# Binding a strand edge and a helix on 6643_t:CDS:1

An exposed β-strand offers backbone hydrogen bonds, while a helix face calls for side chains of matching shape and chemistry. This site on 6643_t:CDS:1, a Glomeromycetes protein, has both, and a 66-residue minibinder must meet them with one fold. All structures and binding outcomes here are computed predictions, not laboratory measurements.

Target, possibly a single domain: MSFEWIESHARAPKIMKTSSNSGIVKLDAKGTRFSDNREVWHMEVAGPPWNSTSRHACGDSKKTIRTDIFNLVMLLRDHLDCKVELGTRLKVFTTQVIETRMTLYAMNMLEDGRFLATELATAVLPFTFSSRGKYNAILRMMSIFHAEMTNQEALLKEMDREVLRTEGKTVRDVLRLPADMELE

Starting binder: ETTERKFSVKGFNKNGKLVTLFNVRQTYDKDGRLTSAEIILFDPDDDTDDDDDRKPIVRISIKFYN

Modelled complex:
Amino acid sequence: MSFEWIESHARAPKIMKTSSNSGIVKLDAKGTRFSDNREVWHMEVAGPPWNSTSRHACGDSKKTIRTDIFNLVMLLRDHLDCKVELGTRLKVFTTQVIETRMTLYAMNMLEDGRFLATELATAVLPFTFSSRGKYNAILRMMSIFHAEMTNQEALLKEMDREVLRTEGKTVRDVLRLPADMELE
Amino acid sequence: ETTERKFSVKGFNKNGKLVTLFNVRQTYDKDGRLTSAEIILFDPDDDTDDDDDRKPIVRISIKFYN
Repeated sequence: MSFEWIESHARAPKIMKTSSNSGIVKLDAKGTRFSDNREVWHMEVAGPPWNSTSRHACGDSKKTIRTDIFNLVMLLRDHLDCKVELGTRLKVFTTQVIETRMTLYAMNMLEDGRFLATELATAVLPFTFSSRGKYNAILRMMSIFHAEMTNQEALLKEMDREVLRTEGKTVRDVLRLPADMELE
Repeated sequence: ETTERKFSVKGFNKNGKLVTLFNVRQTYDKDGRLTSAEIILFDPDDDTDDDDDRKPIVRISIKFYN
């Protein structure tokens, strides 16, 4: 099933500028789902190295986990008693921006507990060609994301219906979060 | 003073009805630089005619640092 997208105003959203203003654009971007208040999307932009001054006191050299893994695990922990087949359909999303390329990824868990990242769409922002072609790729990416979020809402309703009939393998049986997953 | 820009994106749902898919609000500083954006996604299968009564699905929040 597909949706036709009709822009009601002349201007597309500006998510990122090319480096026209003294260098790399720094941004903080996330998407939060209303039905469960979970962060289900974030953006990663190439930028200067992170410089933290307060972490040396603990001797930590590996103290962050990937945001998409964290978001997915938090979502999976809401559904530990659900059938694994439904749990593997839960997704979180990331848009990665490198120079002029934006790429939309989905992440889900497999039935054996491994995590899979899947490229859904990509858009290259040409600066020398027609603006219509530039907007078409971005519009397609937004349409794909919208369809994925709609499918996730339907999945959540399906999971709520199944909570009282838990037989067989569950998300709890396969979800593993060992300490060696804390950094990348 | 800051400036706002708002627009909507519409599409046809599975029943062929034209519905709002998402609303965008953008905020700019005095120099015309984009400082924030908010995007609200709606369920296309919610055919409620009044957008104020439609339930949103996702809030996307973007903050730009200069």

The binder's fourth strand pairs with the target from Lys26 to Phe34, while its second and third strands lean on the helix bearing target Met142, Phe145 and His146. Each design modifies the best so far, called the reference. Substitutions always refer to the binder.

## The periphery and the paired strand

Q: What do R33T and L34F do in a loop with no steady target contact?

A: They are predicted to be harmless. The pose shifts, but the loop still does not engage, and the reference stays.

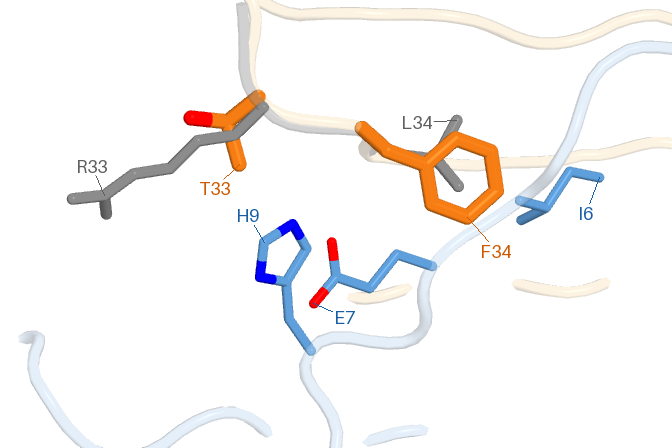
R33T and L34F near target Ile6, Glu7 and His9, with the old binder laid onto the new pose, old side chains gray, new ones orange and target residues blue. In every panel, a dashed line is a polar contact in that particular model; the text goes by what most predictions agree on, which may be fewer bonds.

Q: What about F12P, N13D, L41A and I62W? Binder Phe12 grazes target Ser2 and Glu4, Asn13 is free, Leu41 rests on target Phe145 and His146, and Ile62 on target Ala29.

A: The predicted loss is large, and no reliable pose emerges. Proline may disrupt its strand, alanine may leave a cavity and tryptophan may crowd the interface, but these cannot be separated.

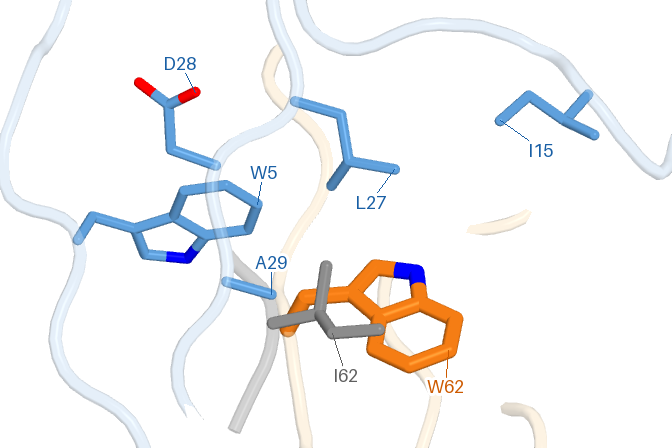
I62W with target Trp5, Leu27, Asp28 and Ala29.

Q: How do K10S and K63R fare, when binder Lys10 brushes target Glu4 and Ile6, and Lys63 pairs with target Asp28?

A: Predicted binding is essentially unchanged. Ser10 grazes target Ser2, and Arg63 keeps the pairing, which uses backbone atoms.

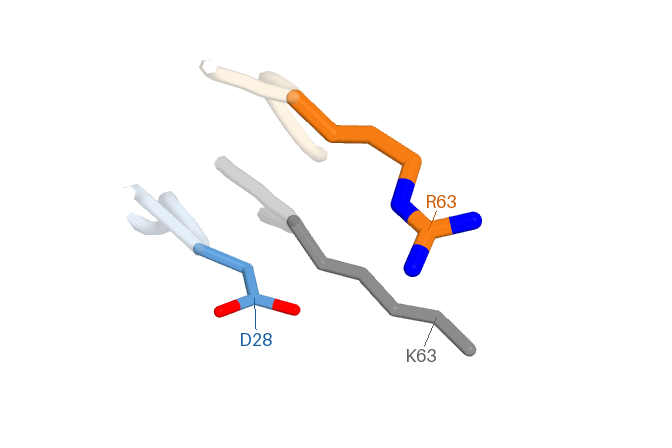
K63R beside target Asp28.

Q: What follows from F7W, S8V, K10R and F64S? The first three positions skim the target between Glu4 and Ser8, and binder Phe64 lies against target Leu27.

A: The predicted effect is neutral. Binder Trp7 meets target Trp5 and Glu7, while Val8 and Arg10 form backbone bonds to target Ile6 and Glu4. Ser64 makes only glancing contact and binder Tyr65 leaves target Leu27, so gains and losses may cancel.

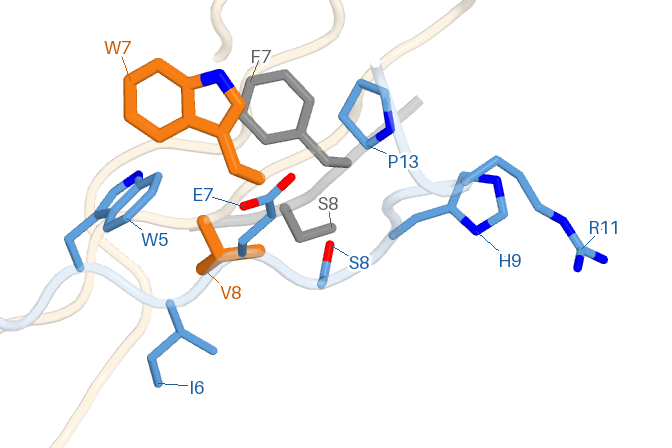
F7W and S8V along target Trp5 to His9.

Q: And N13A, L34V, I62A and F64L? Binder Asn13 and Leu34 lack steady partners, Ile62 touches target Ala29, and Phe64 touches target Leu27.

A: This design is expected to be a weaker binder. Ala62 still reaches target Ala29 and Leu64 meets target Val25 and Leu27. Smaller side chains may fill the space less well, though no single substitution can be blamed.

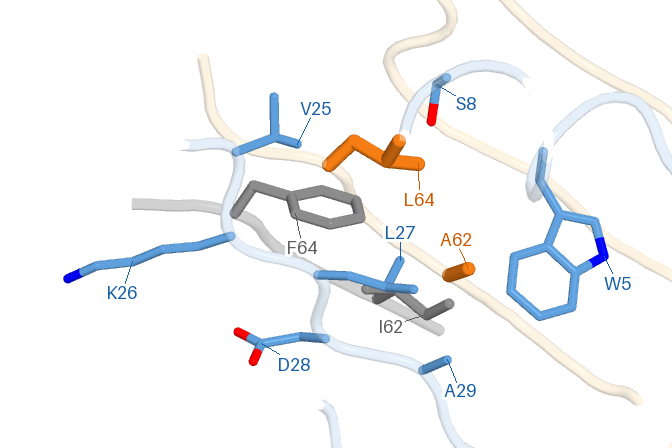
I62A and F64L facing target Val25 to Ala29.

## The helix contacts and neighbouring strands

Q: What happens with F7N, F42V, P44L and P56Y? Binder Phe7 grazes target Glu7 and Ser8, the Phe42 backbone bonds to target His146, Pro44 touches target His146 and Thr150, and Pro56 touches target Phe34.

A: The predicted effect is strongly negative, with no dependable pose. Losing Phe42 or Pro44 might unsettle the segment facing the helix.

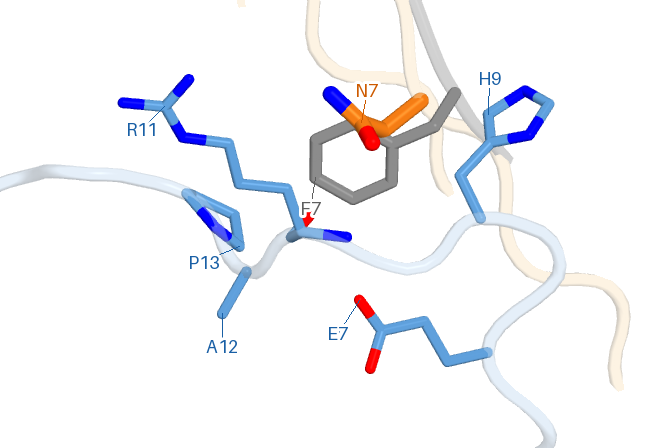
F7N, laid onto the earlier design's pose, near target Glu7, His9 and Arg11.

Q: How do Y28R and I62E compare, given that binder Tyr28 has no steady partner and Ile62 sits on target Ala29?

A: The design is predicted to bind far more weakly. Glu62 lies against target Leu27 and Ala29, where burying a charge is probably costly. Arg28 stays out of contact but could affect the fold.

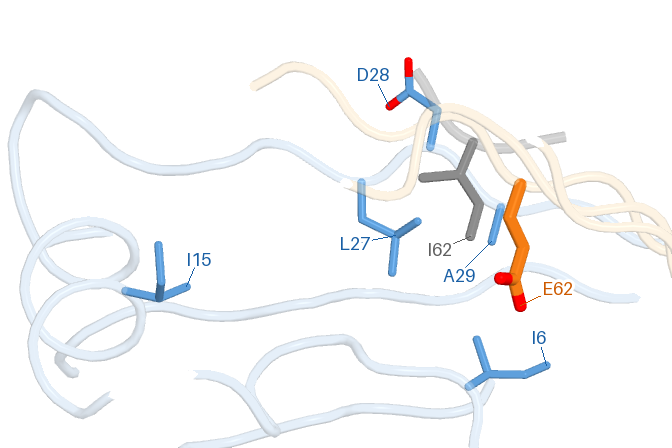
I62E among target Ile15, Leu27 and Ala29.

Q: What of L41Q and I57L? Binder Leu41 covers target Phe145 and His146, while Ile57 pairs with target Phe34 and touches Glu153.

A: The pair is predicted to be harmful. Leu57 keeps those contacts, but Gln41 only skims the helix, and binder Phe42 loses its bond to target His146. A polar amide probably suits this aromatic patch poorly.

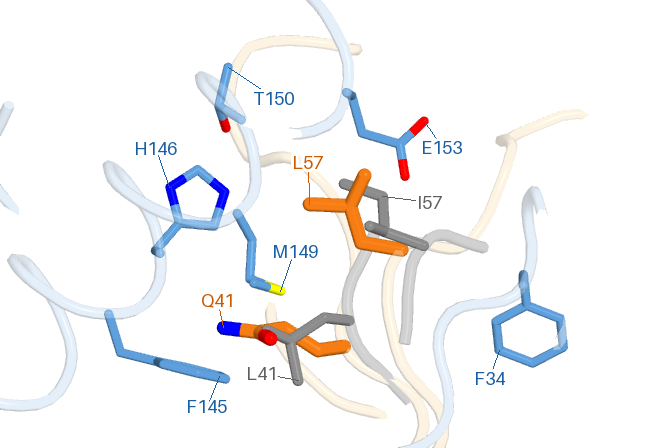
L41Q and I57L with target Phe34, Phe145, His146 and Glu153.

Q: What do F7K and S8K do where the binder lightly touches target Ile6 to Ser8?

A: They are predicted to make little difference. Neither lysine holds a contact, suggesting that the original ones contribute little. The starting design remains the reference.

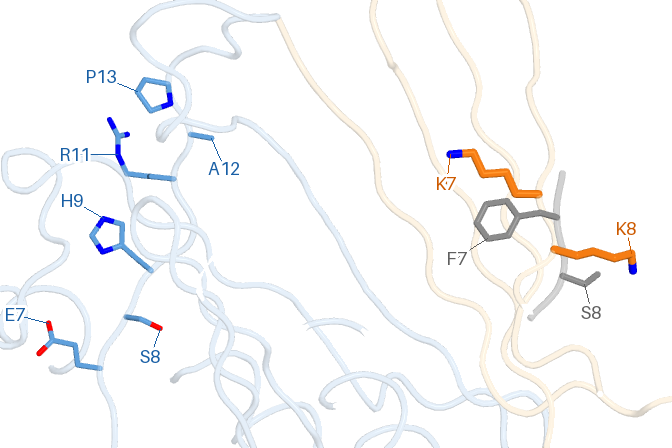
F7K and S8K near target Glu7, Ser8 and His9.

Q: How do P56K and I57L fare? Binder Pro56 rests on target Phe34, and Ile57 pairs with that residue and touches target Glu153.

A: The predicted effect is positive, and this becomes the reference. Those contacts persist, and Leu57 also reaches target Met149. In the shifted pose, binder Lys55 forms a salt bridge with target Glu153, though it also nears the like-charged Lys157. Removing proline may let the loop settle against the helix, since I57L is also in an earlier design predicted to be weaker.

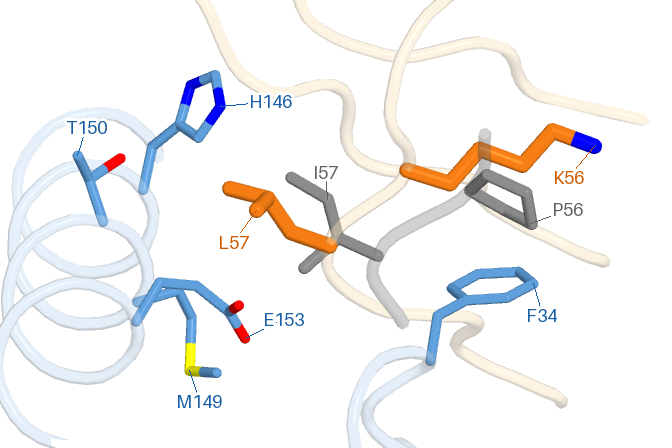
P56K and I57L beside target Phe34, Met149 and Glu153.

Q: What about F22W and L41F, with binder Phe22 on target Met142 and Leu41 on target Phe145 and His146?

A: This design is predicted to bind more tightly and takes over as the reference. Trp22 spans target Leu139, Met142 and His146, hydrogen-bonding to the histidine. Phe41 adds target Met142 to its partners, as does binder Ile39. The larger aromatic surfaces probably cover the helix more fully, although their individual shares are unknown.

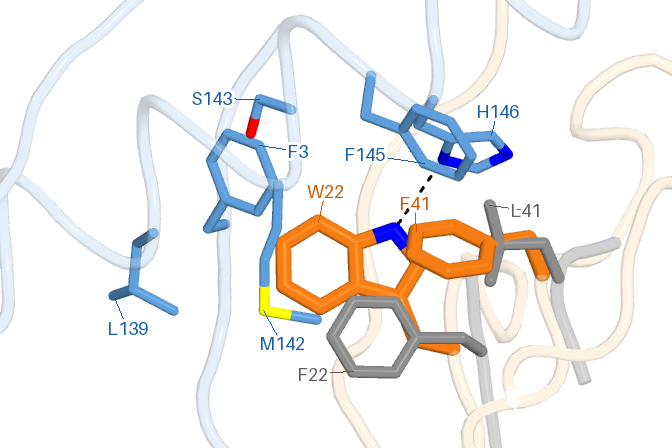
F22W and L41F against target Leu139, Met142, Phe145 and His146.

Q: What comes of K6Y, S8F, V58W and F64D? Binder Lys6 and Ser8 are free, Val58 sits between target Gly31 to Arg33 and the helix's Phe145 and Met149, and Phe64 touches target Leu27.

A: They are predicted to be very harmful, leaving no credible pose. Tryptophan may not fit the enclosed valine site, and aspartate is an unlikely partner for leucine.

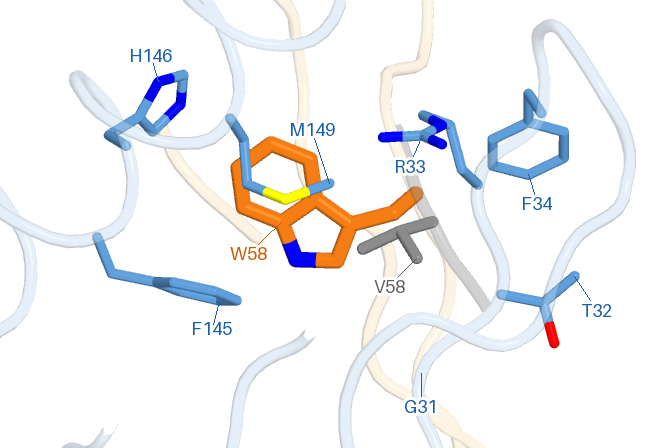
V58W amid target Gly31, Thr32, Phe145 and Met149.

Q: And F41N with F42L, when binder Phe41 covers target Met142, Phe145 and His146, and the Phe42 backbone bonds to that histidine?

A: This is expected to be a much weaker binder, and its pose is uncertain. As with alanine and glutamine at position 41, lost hydrophobic bulk is a plausible cause, though F42L may contribute.

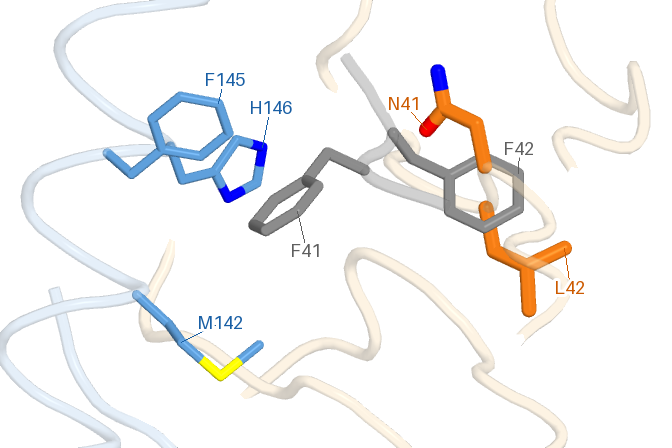
F41N and F42L, laid onto the earlier design's pose, by target Met142, Phe145 and His146.

## The strand edges and outer surface

Q: What do S8K and S61N do, where binder Ser8 has no steady contact and Ser61 pairs with target Lys30?

A: They are predicted to be harmless, and the reference stays. Lys8 is free, and Asn61 preserves the backbone pairing.

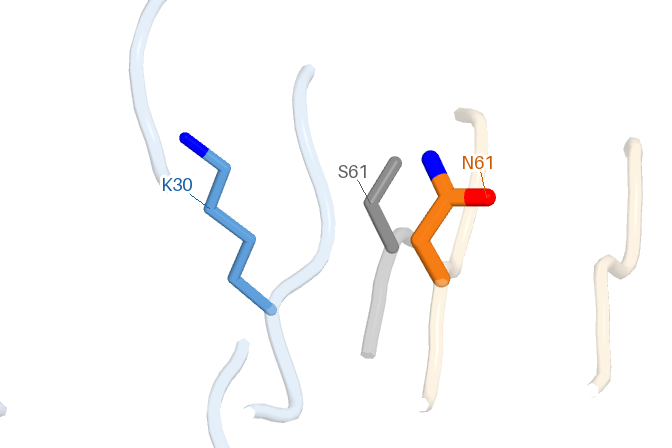
S61N beside target Lys30.

Q: What if S61N, at that same pairing, accompanies N23T, Q26K and D47E, all at positions without steady contacts?

A: The result is a predicted gain and a new reference. Asn61 still pairs with target Lys30, and the other three remain unengaged. Binder Val9 gains target Phe3 and Pro44 regains target Thr150. Binder Trp22 trades target Leu139 for Ser143 and loses its hydrogen bond. These contacts do not clearly explain the gain.

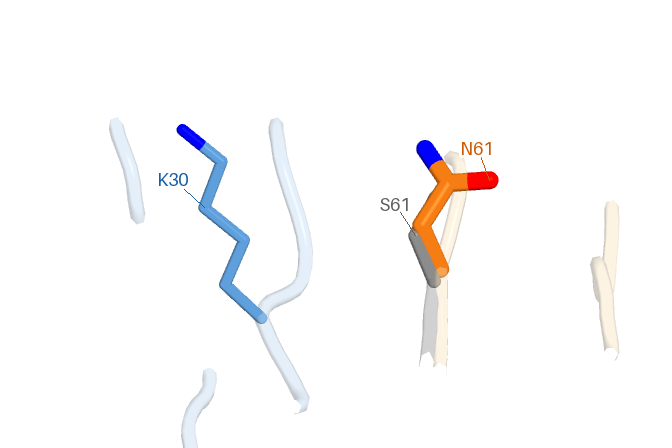
S61N opposite target Lys30.

Q: How do F7V and S8K fare, now that binder Phe7 touches target Trp5 and Glu7, and Ser8 pairs with target Ile6?

A: Predicted binding hardly moves, so neither is kept. Val7 retains target Trp5 while Lys8 loses the pairing, again suggesting a tolerant edge.

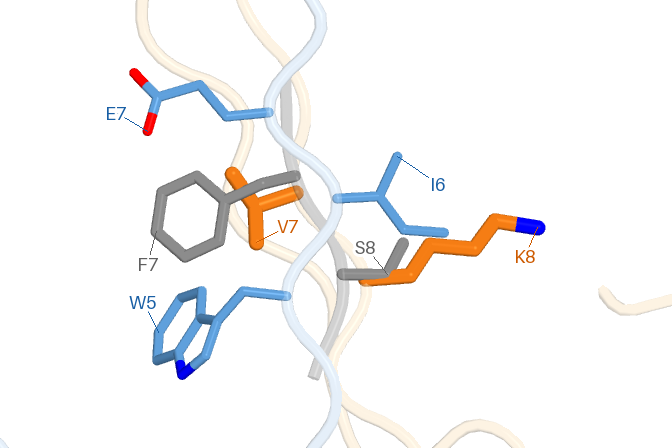
F7V and S8K alongside target Trp5, Ile6 and Glu7.

## What the target asks of a binder

The best design carries F22W, N23T, Q26K, L41F, D47E, P56K, I57L and S61N. It has a confidently modelled interface and is predicted to bind far more tightly than the start.

Final binder: ETTERKFSVKGFNKNGKLVTLWTVRKTYDKDGRLTSAEIIFFDPDDETDDDDDRKKLVRINIKFYN

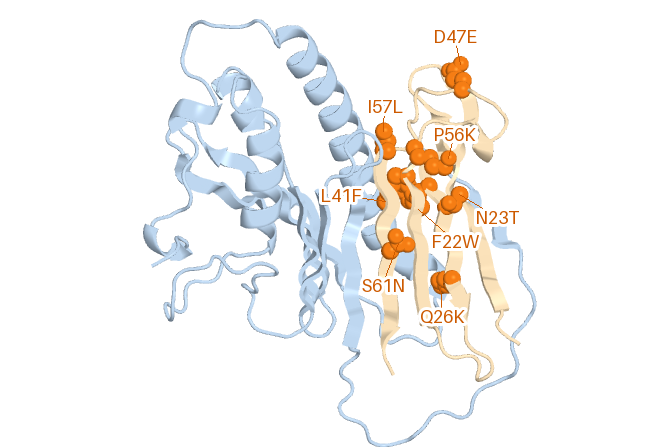
The final complex, with the target pale blue, the binder pale orange and side chains that differ from the start as orange spheres.

The predictions favor a binder strand, residues 57 to 65, paired with target Phe34 to Lys26. Binder positions 61 and 63 bond through the backbone and accept similar polar side chains. Between them and nearby, the favored designs keep compact Val58 and hydrophobic Ile60 and Ile62.

Against target Met142, Phe145 and His146, the predictions favor large aromatics, Trp22 and Phe41, with the Phe42 backbone bond and Pro44 retained. Lys56 and Leu57 together suit the region around target Phe34 and Met149. Binder positions 7, 8 and 10 tolerate varied chemistry.

Although each is seen only alongside other substitutions, the changes to avoid are small or polar residues at 41, tryptophan at 58, and tiny, bulky or charged replacements for Ile62.